# A minibinder against an Arm DNA-binding domain

## The starting interface

The starting design was a 70-residue minibinder with three helices, modelled against an Arm DNA-binding domain-containing protein from Gammaproteobacteria. All structures and binding outcomes described here came from computation, and none was measured.

Target sequence: MPLTEIAAKQAKWSGKPSGDKLADEKGLFLLINKSGKYWRLKYRFAGKEKKLSIGVYPEISLKEARVQRDEARRMIAEGVDPSLVRKQNKAAIRLASENSFEALAREWHQSQLALWCIFRSKMNTYSGLK

Starting binder: DELEMYEDEFFQLMHHNFRRLLKSPSASPEKISKFFEGALKYYNKLEKVPPKEAEKVLEEFQDFFEKLIQ

Predicted structure:
């Protein structure tokens, strides 16, 4: 039976160390643990079982998670590993995330933009991303 | 591999928590500064631990955040 928005919203971590899994369809599930609720896609590629991180509930809704699942499954059907595509596009994904943080800080107060810029600089130094 | 998944999830959690902080009645420049200092600390720790310990690092970041936002 597919997951519902109500079930996703109401789910609470049971205390199980490996986390709780609420399955939807076609490999999509919500992992609930102490730190949060995470959308993941379990899939097979080239004979290996793999997992793709999609996002955090509720920032990513069930509807949005299903859209991203379907996009990843189209890649798999075409012989493309979505985890590899994610890795190859990491710089673009990081830039989009940085733009989102910058927008939030600017909306709240301009002095907060400076704090984000300091953090971004330190993250790029430690991560090795260009 | 598993490290990249946990790094992705760290950024996803960080973004989610930052939005929560900005909506909090207790939001302040000091808390925002502490948020980014803490995020940097736990990200650095995440890069140093084996994948088996990555989930615990995310737990520690969340515990830090829940105390910060109170």
């Amino acid at each position: 039976m597919p997951l519902t928005e109500i079930a996703a919203k109401q789910a609470k971590w049971s205390g199980k160390p490996s986390g709780d899994k609420l399955a939807d369809e076609k490999g999509l599930f919500l992992l609930i643990n102490k730190s949060g609720k995470y959308w993941r896609l379990k899939y097979r590629f080239a004979g290996k079982e793999k997992k793709l991180s999609i996002g955090v509930y509720p920032e990513i809704s069930l509807k949005e998670a299903r859209v991203q699942r379907d996009e990843a499954r189209r890649m798999i059907a075409e012989g493309v590993d979505p985890s590899l595509v994610r890795k190859q596009n990491k710089a673009a994904i990081r830039l989009a995330s940085e733009n989102s943080f910058e927008a939030l800080a600017r909306e709240w107060h301009q002095s907060q933009l400076a704090l984000w810029c300091i953090f971004r600089s330190k993250m790029n130094t430690y991560s090795g991303l260009k | 591999d598993e490290l990249e998944m946990y790094e992705d999830e760290f950024f996803q959690l960080m973004h989610h928590n930052f939005r929560r902080l900005l909506k909090s009645p207790s939001a302040s420049p000091e808390k925002i500064s502490k948020f980014f200092e803490g995020a940097l600390k736990y990200y650095n720790k995440l890069e140093k631990v084996p994948p088996k310990e990555a989930e615990k690092v995310l737990e520690e970041f969340q515990d830090f955040f829940e105390k910060l936002i109170q």

Binder helix 1 began with an acidic stretch, in which E4, E7, D8 and E9 formed salt bridges with target K87, K90, R86 and R40, respectively. Its middle lay against target G55, V56, P58 and E59, and its far end met the hydrophobic target residues F101, L104 and W108. Helix 2 reached along the target's C-terminal region, including L115, F119 and Y126, while helix 3 touched target K34, S35 and Y38.

Each candidate carried one or two binder mutations and was compared with the parent sequence, meaning the best design up to that point. Mutations were carried forward only when a candidate scored above its parent.

## Helix 1 and the adjoining loop

The first candidate was E9->S + H16->R. Binder E9 had rested on target Y38 and S53 while pairing with R40, and binder H16 had lain against target V56, P58 and E59. Predicted binding was greatly reduced. The calculation found no reliable placement for the binder, so no new contacts could be assigned. Loss of the salt bridge was a plausible cause, although the paired mutations left the share of each unknown.

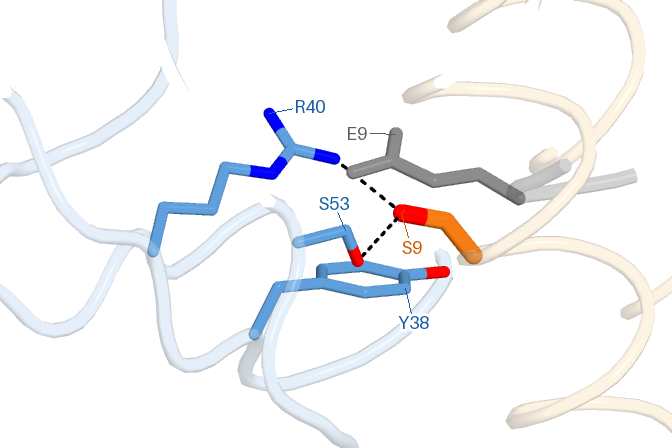
Binder E9->S is shown beside target Y38, R40 and S53, with the old side chain in gray, the new one in orange and target residues in blue. The close-ups each come from a single predicted structure, whose polar contacts are dashed; the text counts only contacts that most of the models share.

Q12->W placed a large aromatic ring in the middle of helix 1, where glutamine had touched target G55 and V56. Predicted binding was essentially unchanged. Tryptophan met the same residues, and binder F11 gained a contact with target S97. The site apparently had room for bulk but offered little reward for it.

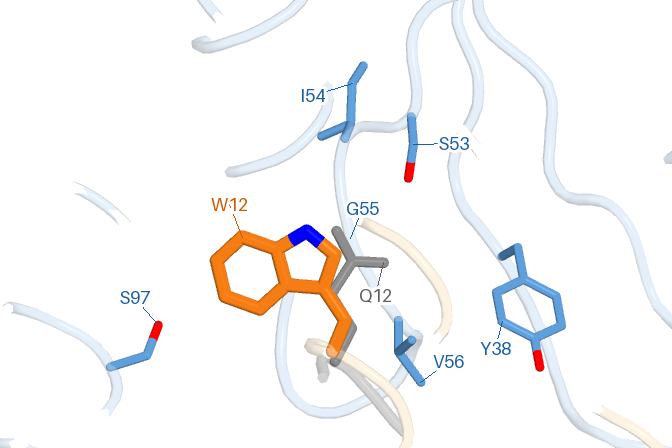
Binder Q12->W is shown with target Y38, S53, I54, G55, V56 and S97.

E9->R reversed the charge of the side chain that had bridged to target R40 and leaned on Y38 and S53. Computed binding went down sharply, and the binder's position became uncertain. The mutation probably removed an anchoring attraction to target R40 and put repulsion in its place. A change at binder position 9 was thus sufficient by itself for a large loss.

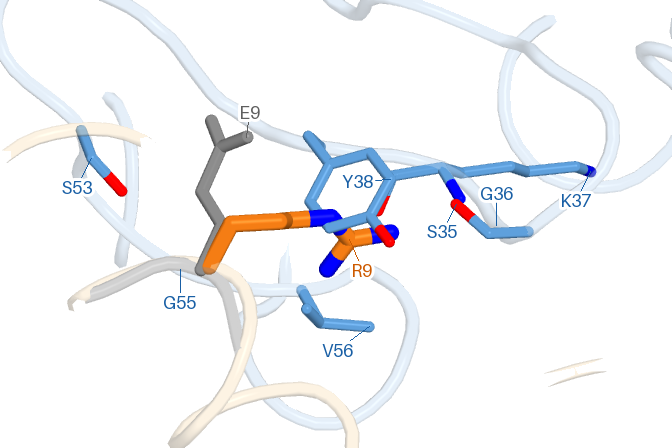
Binder E9->R, laid onto the parent's pose, is shown near target S35, Y38, S53, G55 and V56.

In the loop between helices 1 and 2, S28->L replaced a serine that had only grazed target W108. This candidate scored about level with the parent sequence. Leucine found no lasting partner on the target. Elsewhere, binder L13 gained contact with target S35, while binder S33, A39 and N44 lost theirs with target L115, F119 and Y126. The added hydrophobic surface presumably contributed little because it did not settle against the target.

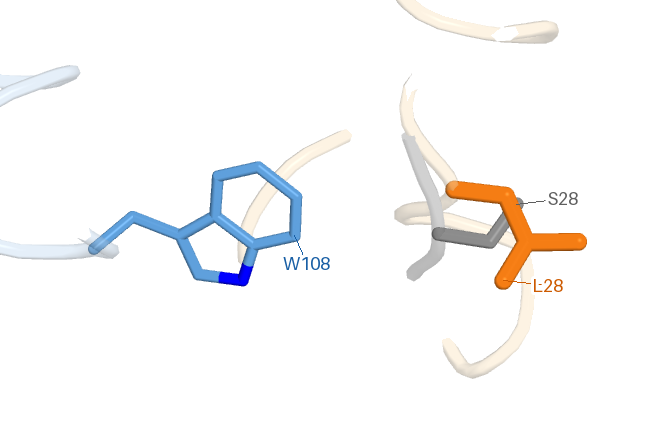
Binder S28->L is shown with target W108.

H16->Y exchanged one ring for another over target V56, P58 and E59, where a strand runs into a loop. Predicted binding was improved, and Y16 entered the parent sequence. Tyrosine kept the same partners, binder H15 gained contact with target E59, and binder M5 lost contact with target S53. The larger ring may have covered the valine and proline more fully, since aromatic faces generally pack well on such nonpolar side chains.

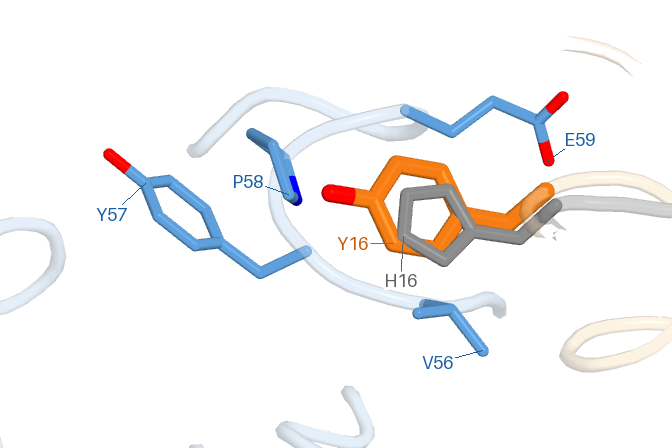
Binder H16->Y is shown against target V56, Y57, P58 and E59.

The next candidate, E9->L, put a nonpolar side chain where glutamate had contacted target Y38, R40 and S53. It scored far below the new parent, and no dependable bound arrangement emerged. Leucine could in principle pack against a tyrosine but could not pair with an arginine, which suggested that packing alone was insufficient here.

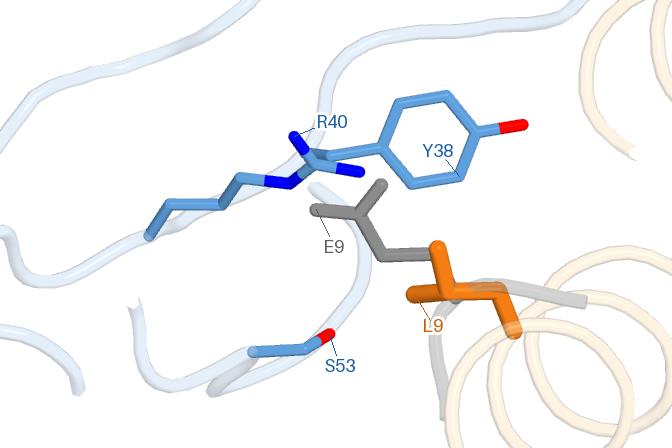
Binder E9->L is shown with target Y38, R40 and S53.

Q12->R introduced a positive charge at a residue that, in this parent, rested on target G55. Computed binding went down. Arginine packed against target I54 and G55 and hydrogen-bonded to the I54 backbone, and binder D8 gained a hydrogen bond to target S53. However, the new charge also lay close to target R86. Repulsion probably outweighed the added contacts, a reminder that a busier interface need not be a more favorable one.

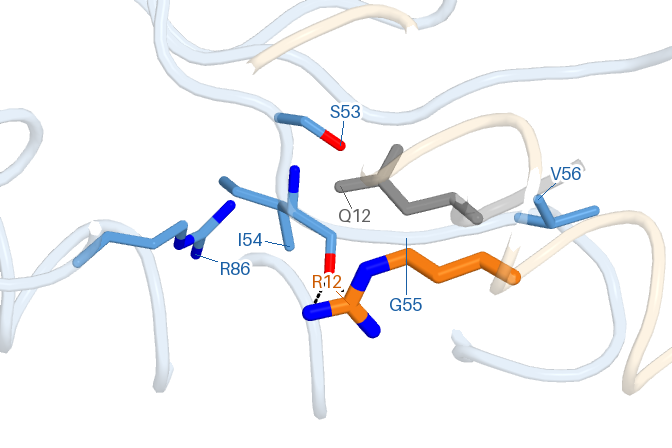
Binder Q12->R is shown among target S53, I54, G55, V56 and R86.

E9->N substituted a shorter, neutral amide for the acid that had paired with target R40 beside Y38 and S53. The calculation strongly disfavored it. Asparagine still touched target Y38 and formed a hydrogen bond to S53, but the salt bridge was gone. Among other changes, binder Y16 lost contact with target V56, and binder E55 gained a hydrogen bond to target N33. Every replacement at binder position 9 had removed the negative charge, making that loss the simplest explanation for their shared outcome.

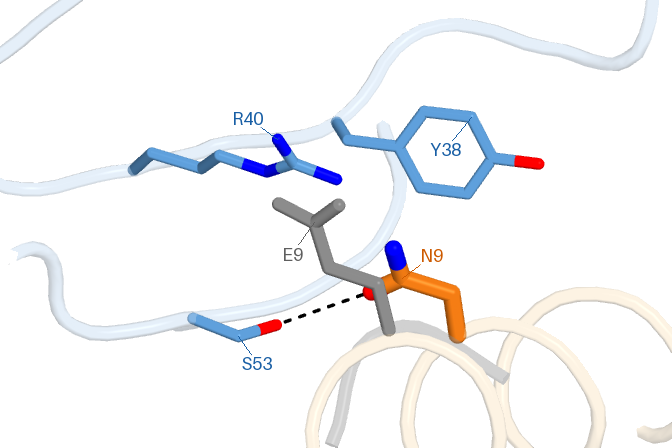
Binder E9->N is shown beside target Y38, R40 and S53.

Q12->S shortened the side chain lying against target G55. This candidate scored above the parent sequence, and S12 was carried forward with Y16. Serine touched target V56 instead, and binder M5 recovered its contact with target S53. A small neutral residue may have let helix 1 seat more comfortably on the strand. Simple crowding was unlikely to be the whole explanation, because tryptophan had been tolerated.

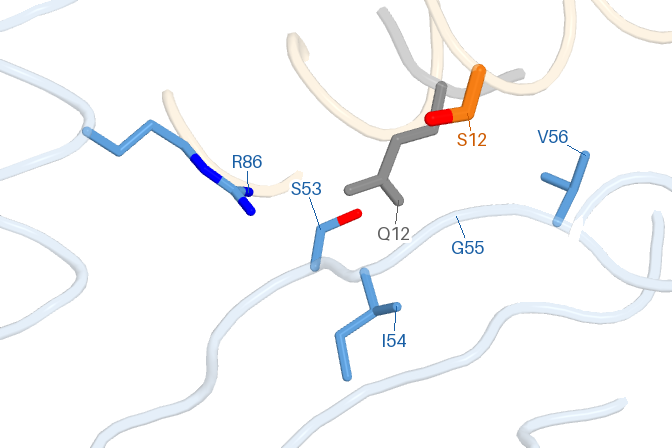
Binder Q12->S is shown with target S53, I54, G55, V56 and R86.

## The hydrophobic face and its polar edges

I32->V + N44->D altered two well-separated sites on helix 2. Binder I32 had packed against target W108, Q112 and L115, and binder N44 against target Y126. Predicted binding stayed about the same. Neither replacement maintained a contact with the target, which suggested that the original contacts contributed little in this arrangement.

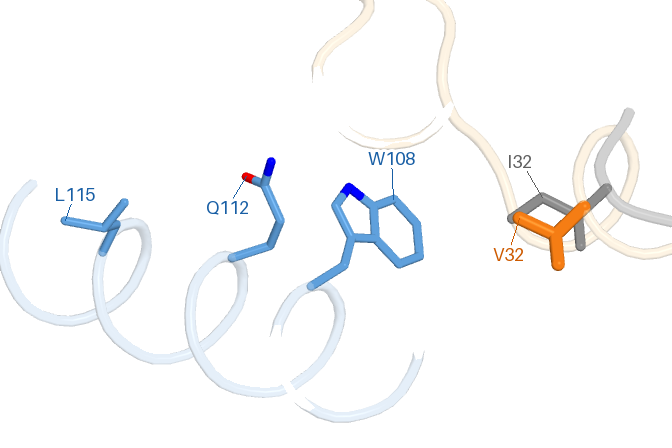
Binder I32->V is shown with target W108, Q112 and L115.

F11->Y + L22->I made two conservative changes in helix 1. Binder F11 had touched target R94 and M123, while binder L22 had touched target L104 and W108, with a backbone hydrogen bond to the latter. The calculation had no clear preference between candidate and parent. Isoleucine retained both packing partners, whereas tyrosine only brushed target R94. Binder H15 and S33 also lost contact with target L104 and L115, respectively. The contacts did not explain why these losses cost so little.

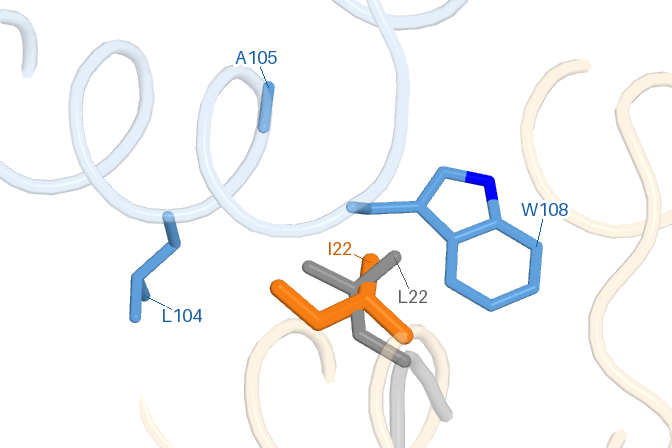
Binder L22->I is shown against target L104, A105 and W108.

In helix 2, Y43->F + N44->Q removed a hydroxyl group and lengthened an amide side chain. Both original residues had touched target Y126, and the tyrosine had also met target M123. Computed binding was nearly unchanged. Phenylalanine kept the M123 contact and glutamine kept the Y126 contact, so similar chemistry probably served about equally well.

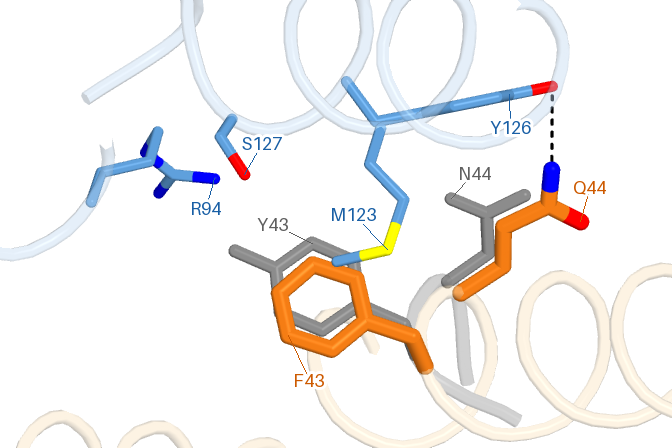
Binder Y43->F + N44->Q is shown with target R94, M123, Y126 and S127.

F11->Y was then tried alone, adding a hydroxyl to the ring that had contacted target R94 and M123. The candidate scored about even with the parent sequence. Tyrosine again made only glancing contact with target R94. Binder S33 came away from target L115, and binder L40 from target F119 and K122. These particular contacts therefore appeared dispensable.

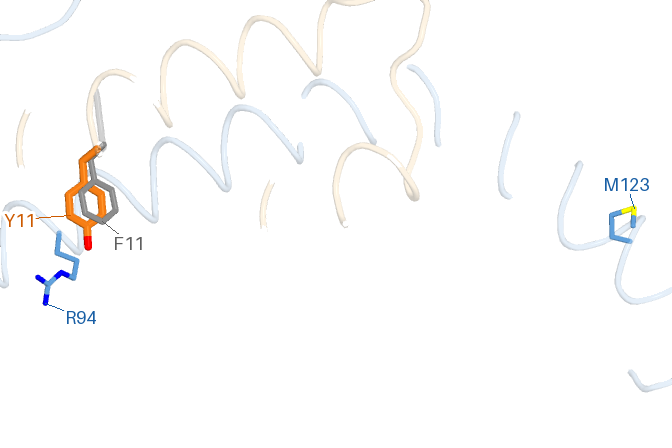
Binder F11->Y is shown with target R94 and M123.

Near the start of helix 1, E4->R reversed a charge that had formed a salt bridge with target K87. Predicted binding was reduced. Arginine still lay against that lysine, now bringing like charges together, and binder M14 and N44 lost their contacts with target F119 and Y126. Replacing attraction with repulsion was the likely cause, though the penalty was smaller than at binder position 9.

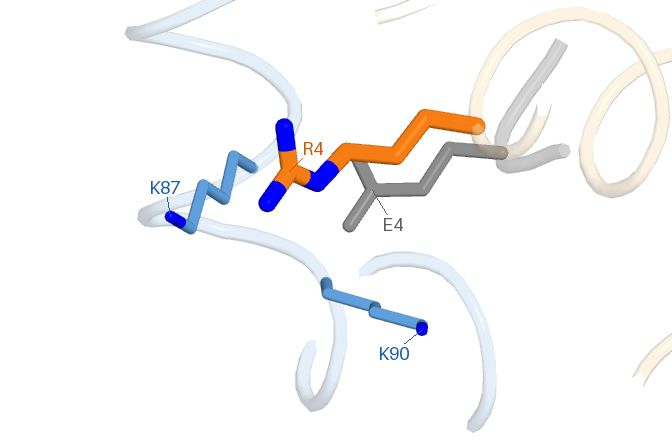
Binder E4->R is shown near target K87 and K90.

P29->V changed a proline at the start of helix 2 that had lightly touched target W108, Q112 and L115. Computed binding held roughly steady. Valine packed against target L115, but binder S33 lost that same partner, binder I32 left target Q112, and the backbone hydrogen bond between binder L22 and target W108 disappeared. The local gain may have been offset by these losses.

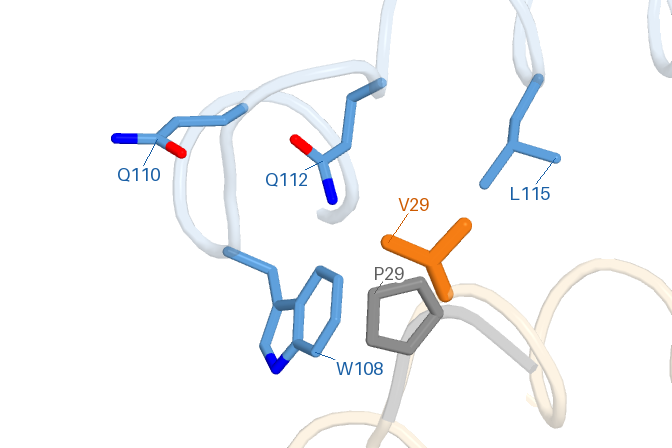
Binder P29->V is shown with target W108, Q110, Q112 and L115.

N44->F + E47->M made two polar residues of helix 2 hydrophobic. Both had rested against target Y126. The candidate scored far below the parent sequence. Its binder could not be placed with confidence, so no contacts were available to explain the result. Polar replacements at binder position 44 had been tolerated in earlier pairs, hinting that this edge suited polar side chains, but either mutation or their combination could have been responsible.

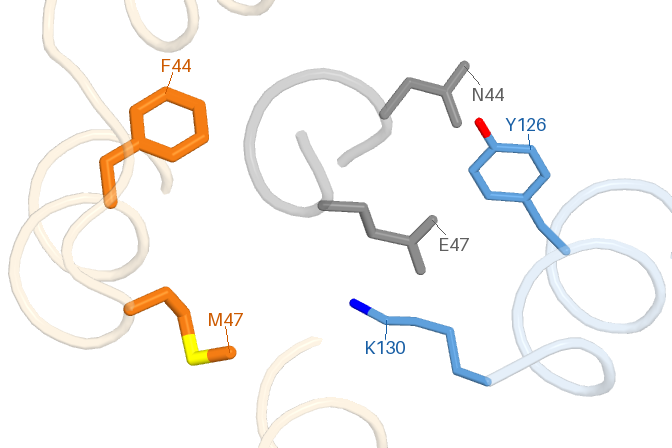
Binder N44->F + E47->M, laid onto the parent's pose, is shown with target Y126 and K130.

F18->D + L58->F removed an aromatic ring from helix 1 and added one to helix 3. Binder F18 had packed against target F101, L104 and A105, whereas binder L58 had only skimmed target S35 and Y38. Computed binding went up, and both mutations were kept. The binder shifted on the target, leaving aspartate against target W108 and the new phenylalanine still in marginal contact with target S35 and Y38. Binder F11 moved from target M123 to F101, and binder P29 and I32 reached target W116. Binder S12 and M14 lost contact with target V56 and F119. The benefit may have come from this repacking around the target's aromatic residues, but neither mutation was tested alone, so neither could be given the credit.

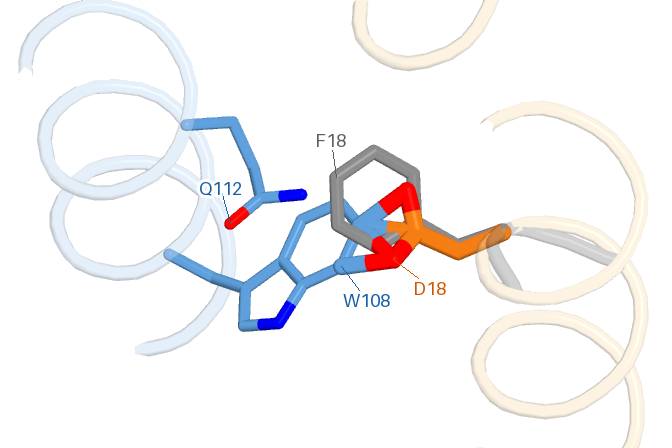
Binder F18->D is shown near target W108 and Q112, with the old binder laid onto the new pose.

## The interface as a whole

The best design overall carried Q12->S + H16->Y + F18->D + L58->F. Its predicted binding was greatly improved over the starting design, and its interface was modelled with confidence.

Final binder: DELEMYEDEFFSLMHYNDRRLLKSPSASPEKISKFFEGALKYYNKLEKVPPKEAEKVFEEFQDFFEKLIQ

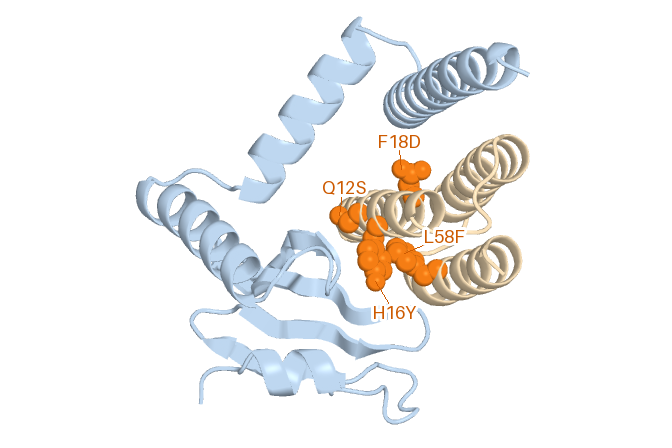
The whole final complex is shown with the target in pale blue, the binder in pale orange and the side chains that differ from the start as orange spheres.

Above all, the predictions favored an acidic start to helix 1 facing the target's basic residues. Glutamate at binder position 9, paired with target R40, was the clearest requirement. Glutamate was also preferred to arginine at binder position 4, beside target K87. Binder D8, although never varied, bridged to target R86 and K90 in the final model. Along the target's G55 to E59 segment, the calculation preferred a small neutral serine at binder position 12 and a tyrosine at position 16.

On the target's helices, the favored arrangement gathered binder F10, F11, M14, L40 and Y43 around target F101 and set binder P29 and I32 against target W116. That arrangement came with D18 and F58 as a pair, and the tolerance for conservative changes on this face was seen only before the shift. The predictions argued against removing the acid at binder position 9, placing positive charges beside target R86 or K87, and making binder positions 44 and 47 hydrophobic together.